# Editing a minibinder against ThiS

The target was the thiamine biosynthesis protein ThiS from Corynebacterium bovis.

Target sequence: MERMMICTDVNGEEHCVEPATTVAELVGGIVDSTRGIAVAVDGRVLPRDRWSETLGDLRPESVDILTVVQGG

Starting binder sequence: SNMTLEELFAYHERFAERFRRNRAAIPAEELQAVIAYTADYFLEGELTAEERRQVEERLLHLAEILKEFRRDQRAAQ

Predicted structure:
């Protein structure tokens, strides 16, 4: 059985997650609240109604989470 | 939102200029608030396609400012 991970740059640091991980799950693991936060994927703002899309489908090179609080 | 789109864009220009002139004087809370307010326009605004693109441009500019802000914080540690 082949393991598959999607690795992408999140706020300047590499994150590797399972393909089924949604943008909402990725963001929720980094910030305490998603209210008033925007996310850009590969240089385009991702509308909030698309945060249910997975990293396996999006296959982003970069994800920018627009919040002052840094991810760890 | 209680600002017009024109007022938002003017505020963004002034905010960006303030950041360039003296970024150390910009409170982190203000940067977070302008990002949140601009994001609300993009996500919830009744915008034409052109207006949405213009708001997106400002959000992406704020993302660049945020990257500089993060670098400054790391350098100060």
């Amino acid at each position: 059985m082949e393991r598959m991970m999607i690795c992408t740059d999140v706020n300047g640091e590499e994150h590797c997650v399972e393909p089924a991980t949604t943008v909402a799950e990725l963001v929720g693991g980094i910030v305490d609240s998603t209210r008033g936060i925007a996310v850009a994927v590969d240089g385009r703002v991702l509308p909030r109604d698309r945060w249910s899309e997975t990293l396996g489908d999006l296959r982003p090179e970069s994800v920018d989470i627009l919040t002052v609080v840094q991810g760890g | 939102s209680n600002m017009t789109l024109e007022e938002l864009f003017a505020y963004h220009e002034r905010f960006a200029e303030r950041f360039r002139r003296n970024r150390a004087a910009i409170p982190a809370e203000e940067l977070q608030a302008v990002i949140a307010y601009t994001a609300d326009y993009f996500l919830e605004g009744e915008l034409t396609a052109e207006e949405r693109r213009q708001v997106e441009e400002r959000l992406l500019h704020l993302a660049e400012i945020l990257k500089e802000f993060r670098r400054d914080q790391r350098a100060a540690q």

Every structure and binding outcome described here was computed rather than measured.

## 1. A28K/L31Q

Both edits fell in binder helix 2, where L31 rested against target V68 and A28 only grazed it. This variant's predicted binding was far weaker than that of the starting design, which remained the baseline.

No reliable pose emerged. Two polar side chains may have suited the hydrophobic valine poorly, but their effects could not be separated.

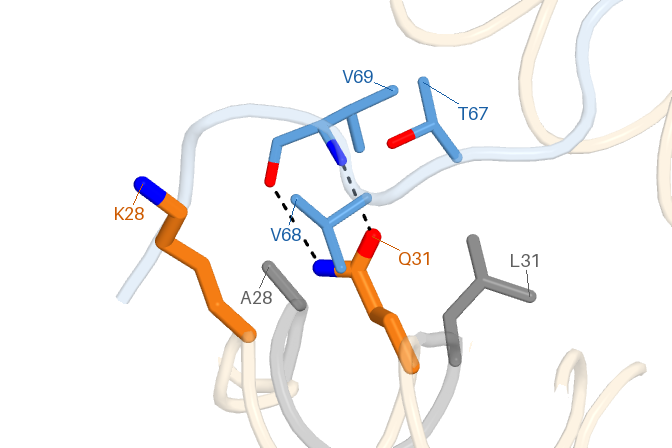
A28K/L31Q, with old side chains in gray, new ones in orange, and target T67, V68 and V69 in blue. In every panel, a dashed line is a polar contact in that particular model; the text counts only contacts that most of the models share.

## 2. F42M/E56N

Binder F42, in helix 2, and E56, in helix 3, both lay against target V45. E56 also hydrogen-bonded to that valine's backbone and formed a salt bridge with target R44. Predicted affinity after F42M/E56N stood far below the baseline's.

N56 kept the V45 contacts but lost the salt bridge, M42 scarcely reached V45, and binder R70 lost contact with target N11. The missing charge and thinner packing could both have contributed.

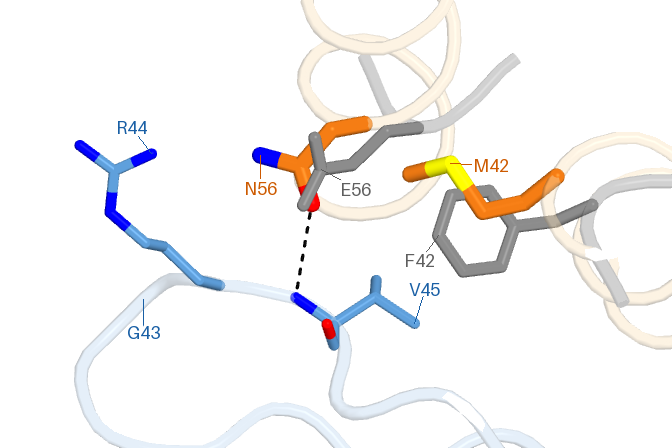
F42M/E56N beside target G43, R44 and V45.

## 3. A28M/Q32N

In helix 2, A28 skimmed target V68, while Q32 leaned on it and hydrogen-bonded to its backbone and to target T67. Carrying A28M/Q32N, the binder was expected to attach less firmly.

N32 preserved the glutamine's interactions, and M28 now packed against V68, so the contacts did not explain the decline.

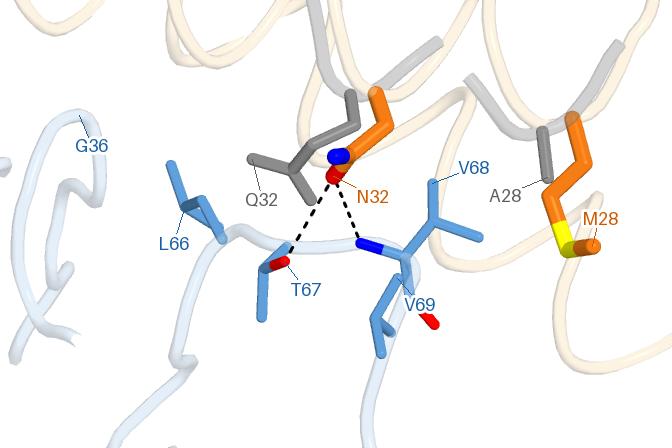
A28M/Q32N with target G36 and L66 through V69.

## 4. E56F

This edit put an aromatic ring in place of the binder glutamate that engaged target R44 and V45. The calculation for E56F gave much weaker binding.

The binder could not be placed with confidence. A phenylalanine side chain can neither balance arginine's charge nor make a conventional hydrogen bond, which probably mattered here.

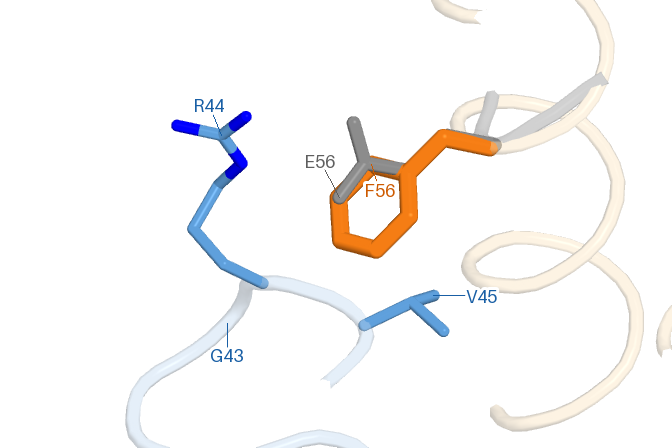
E56F laid onto the baseline's pose, near target G43, R44 and V45.

## 5. E56W/R74I

These helix 3 edits replaced E56, the partner of target R44 and V45, and R74, which had no lasting target contact. In terms of predicted binding, E56W/R74I was a large step backward.

Again there was no dependable pose. Given the result with E56F, losing the glutamate seemed the likelier cause, although R74I was not isolated.

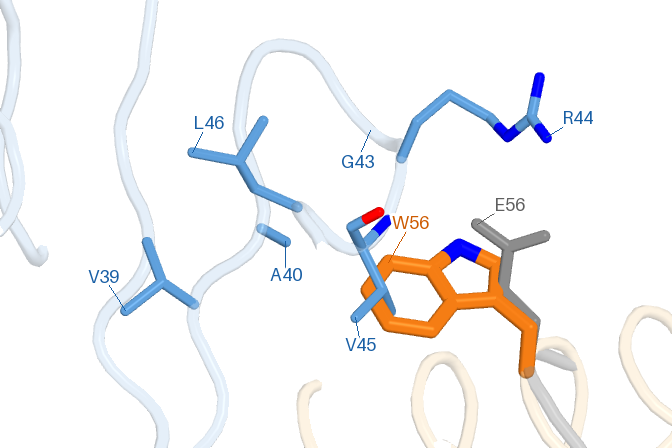
E56W superimposed on the baseline's pose, with target V39, A40 and G43 through L46.

## 6. A63S/R70K

In helix 3, A63 touched target L66, while R70 lay against target N11 and hydrogen-bonded to the target backbone at I65 and T67. The computed call for A63S/R70K was that binding stayed about flat, and the baseline was retained.

S63 still touched target L66. K70 kept the T67 bond, gave up N11 and I65, and reached target V68, while binder F42 picked up target P47. Lysine, another long, positive hydrogen-bond donor, apparently covered much of arginine's role.

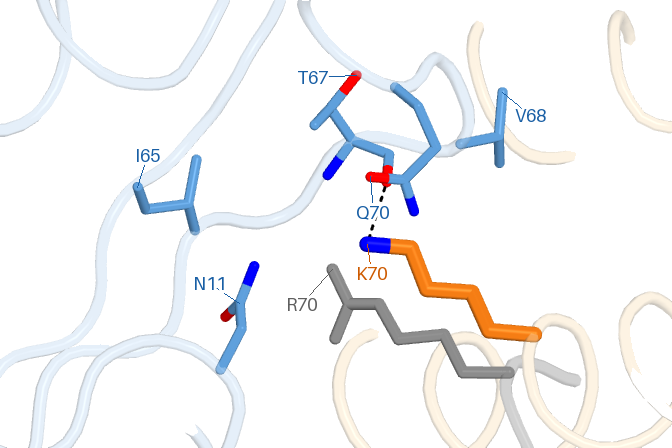
R70K among target N11, I65, T67, V68 and Q70.

## 7. L60M

Binder L60, in helix 3, sat against target G43 and V45. The L60M variant's modelled binding was weaker than the baseline's.

M60 kept G43 but exchanged V45 for target A40. The branched leucine may have fitted the valine better than the more flexible methionine could.

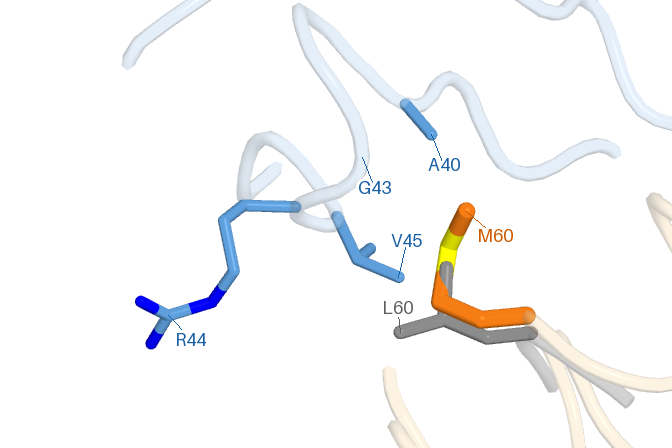
L60M with target A40, G43, R44 and V45.

## 8. R74W

Binder R74, toward the end of helix 3, made no persistent contact with the target. Affinity after R74W was predicted to stand below the baseline's.

W74 found no steady partner either, although binder F42 gained target P47. These contacts left the loss unexplained.

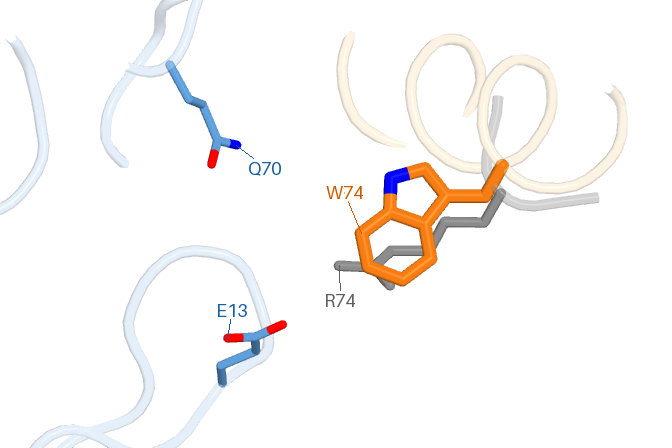
R74W shown with target E13 and Q70.

## 9. F42W

This edit enlarged the helix 2 ring that rested on target V45. Carrying F42W, the binder was predicted to hold the target less firmly.

W42 touched both V45 and target P47, so wider contact did not bring a better prediction. The bulkier ring may have fitted awkwardly, though the contacts gave no clear reason.

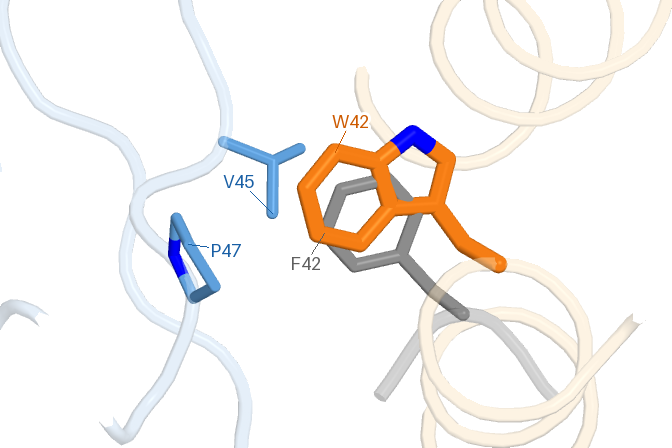
F42W beside target V45 and P47.

## 10. A36S

Binder A36, in helix 2, lay against G36 in a target loop. The calculation for A36S gave tighter binding, and this variant became the baseline.

S36 kept that contact and added a hydrogen bond to the glycine's backbone, while binder A39 settled against target A38. Glycine leaves its backbone accessible, and serine probably exploited this with little added bulk.

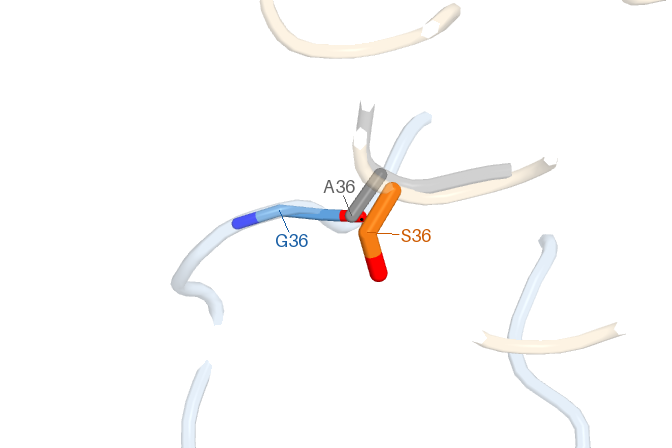
Binder edit A36S next to target G36.

## 11. R70A

With S36 in place, this edit shortened the helix 3 arginine that contacted target N11 and bonded to the backbone of target I65 and T67. For predicted binding, R70A was a major step back from the baseline.

A70 had no stable contact with the target. Together with the tolerated lysine in variant 6, this suggested that the position needed a long donor able to reach the target backbone.

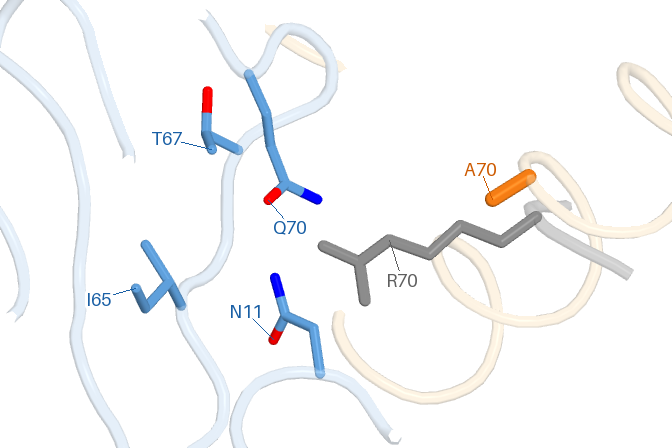
R70A with target N11, I65, T67 and Q70.

## 12. E56L/A63W

In helix 3, E56 engaged target R44 and V45, and the small A63 met target L66. The prediction for E56L/A63W was that binding went sharply down.

No trustworthy pose was found. Loss of the salt bridge, crowding by tryptophan, or both could have been responsible.

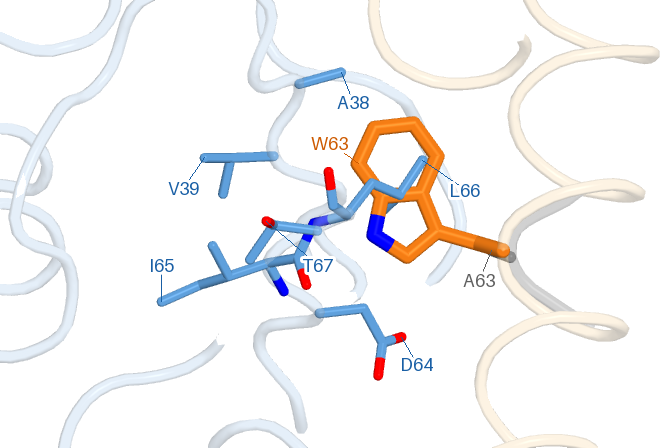
A63W laid onto the baseline's pose, with target A38, V39 and D64 through T67.

## 13. A28P

Binder A28, in helix 2, made only glancing contact with target V68. The A28P variant's predicted binding was roughly on par with the baseline's, and the edit was not kept.

P28 likewise just brushed V68, while binder F69 packed more closely against that valine. Position 28 seemed peripheral enough to tolerate proline.

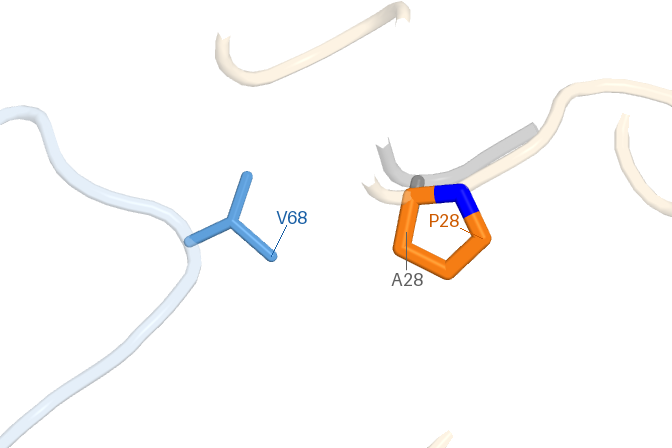
A28P near target V68.

## 14. E56L

Here leucine alone replaced the binder glutamate that paired with target R44 and bonded to the backbone of target V45. Computed affinity after E56L stood far below the baseline's.

The pose was again uncertain. E56L was thus enough for a large predicted loss, leaving the effect of A63W in variant 12 unknown. Every replacement of E56 had removed its charge, including the asparagine that kept the V45 contacts, which pointed to the salt bridge as the likely requirement.

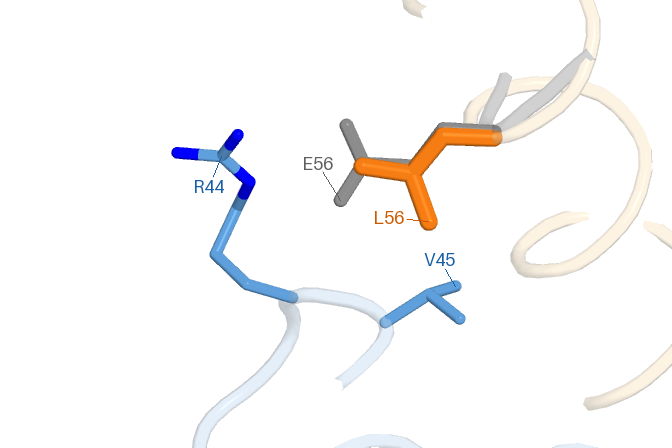
E56L overlaid on the baseline's pose, beside target R44 and V45.

## 15. F69W

In the baseline, F69 of helix 3 only just reached target V68. Carrying F69W, the binder was expected to attach more firmly, and the edit joined A36S in the baseline.

W69 packed against V68. The larger ring plausibly closed a gap and covered more of the hydrophobic valine, whereas at binder position 42 phenylalanine had already reached its partner.

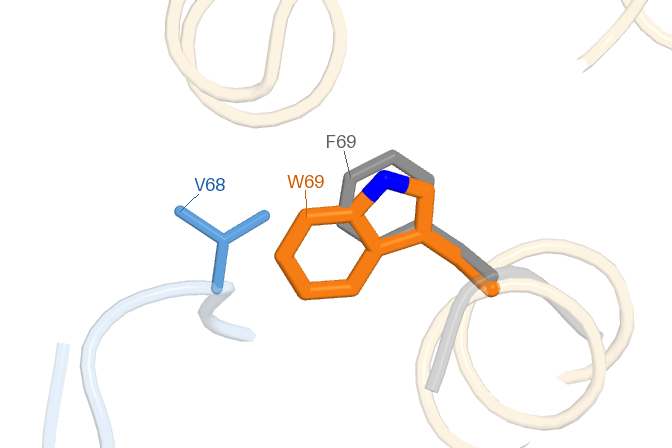
F69W beside target V68.

## 16. L43N/A63L

L43, in helix 2, lay against target P47 and R48, and A63, in helix 3, touched target L66. In terms of predicted binding, L43N/A63L improved on the baseline, and both edits were kept.

N43 left P47 but stayed against R48 and hydrogen-bonded to its backbone. L63 spanned target D64 and L66. Binder F42 gained target P47, while binder E44 lost its salt bridge to target R48. The new hydrogen bond, fuller packing on the target strand, or both may have outweighed that loss, but neither edit was tried alone.

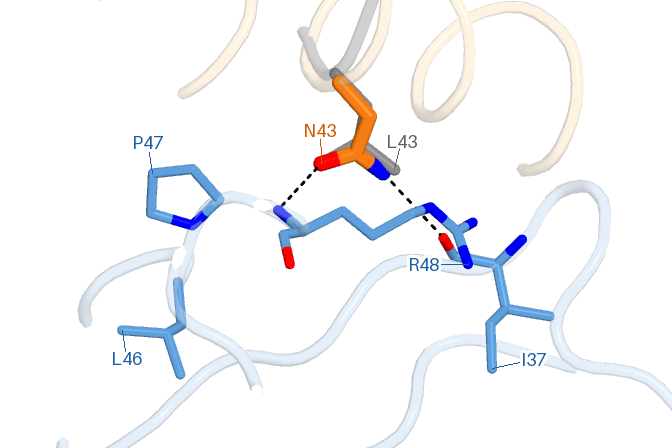
L43N with target I37, L46, P47 and R48.

## The final design

The best design overall carried A36S/L43N/A63L/F69W. It was predicted to bind far better than the start, with a confidently modelled interface.

Final sequence: SNMTLEELFAYHERFAERFRRNRAAIPAEELQAVISYTADYFNEGELTAEERRQVEERLLHLLEILKEWRRDQRAAQ

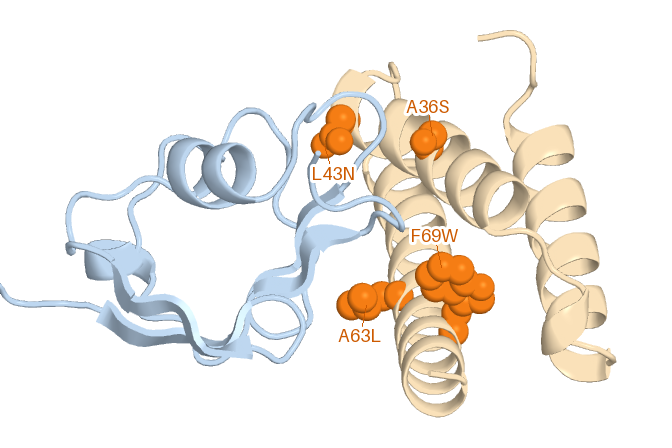
The whole final complex, with the target in pale blue, the binder in pale orange, and side chains that differ from the start as orange spheres.

## What ThiS wanted from a binder

The predictions favored two helices presenting a hydrophobic face with polar anchors. The best-supported anchors were a glutamate at binder position 56, paired with target R44, and a long positive donor at 70, reaching the backbone of target T67. Further bonds to the target backbone came from binder Q32, the small hydroxyl of S36 and the amide of N43, while binder K67 paired with target D64.

The hydrophobic face centered on target V45, L66 and V68. Binder F42, L59 and L60 covered the first, binder I35, L59, L63 and L66 the second, and binder L31, L66 and W69 the third. Extra bulk was favored at 69, and leucine at 63 in combination with N43.

The predictions argued most strongly against removing the charge at binder position 56 or trimming 70 to alanine. They also disfavored tryptophan at 42 or 74, methionine at 60, and two pairs of edits beside target V68: A28M/Q32N and, much more sharply, the polar A28K/L31Q.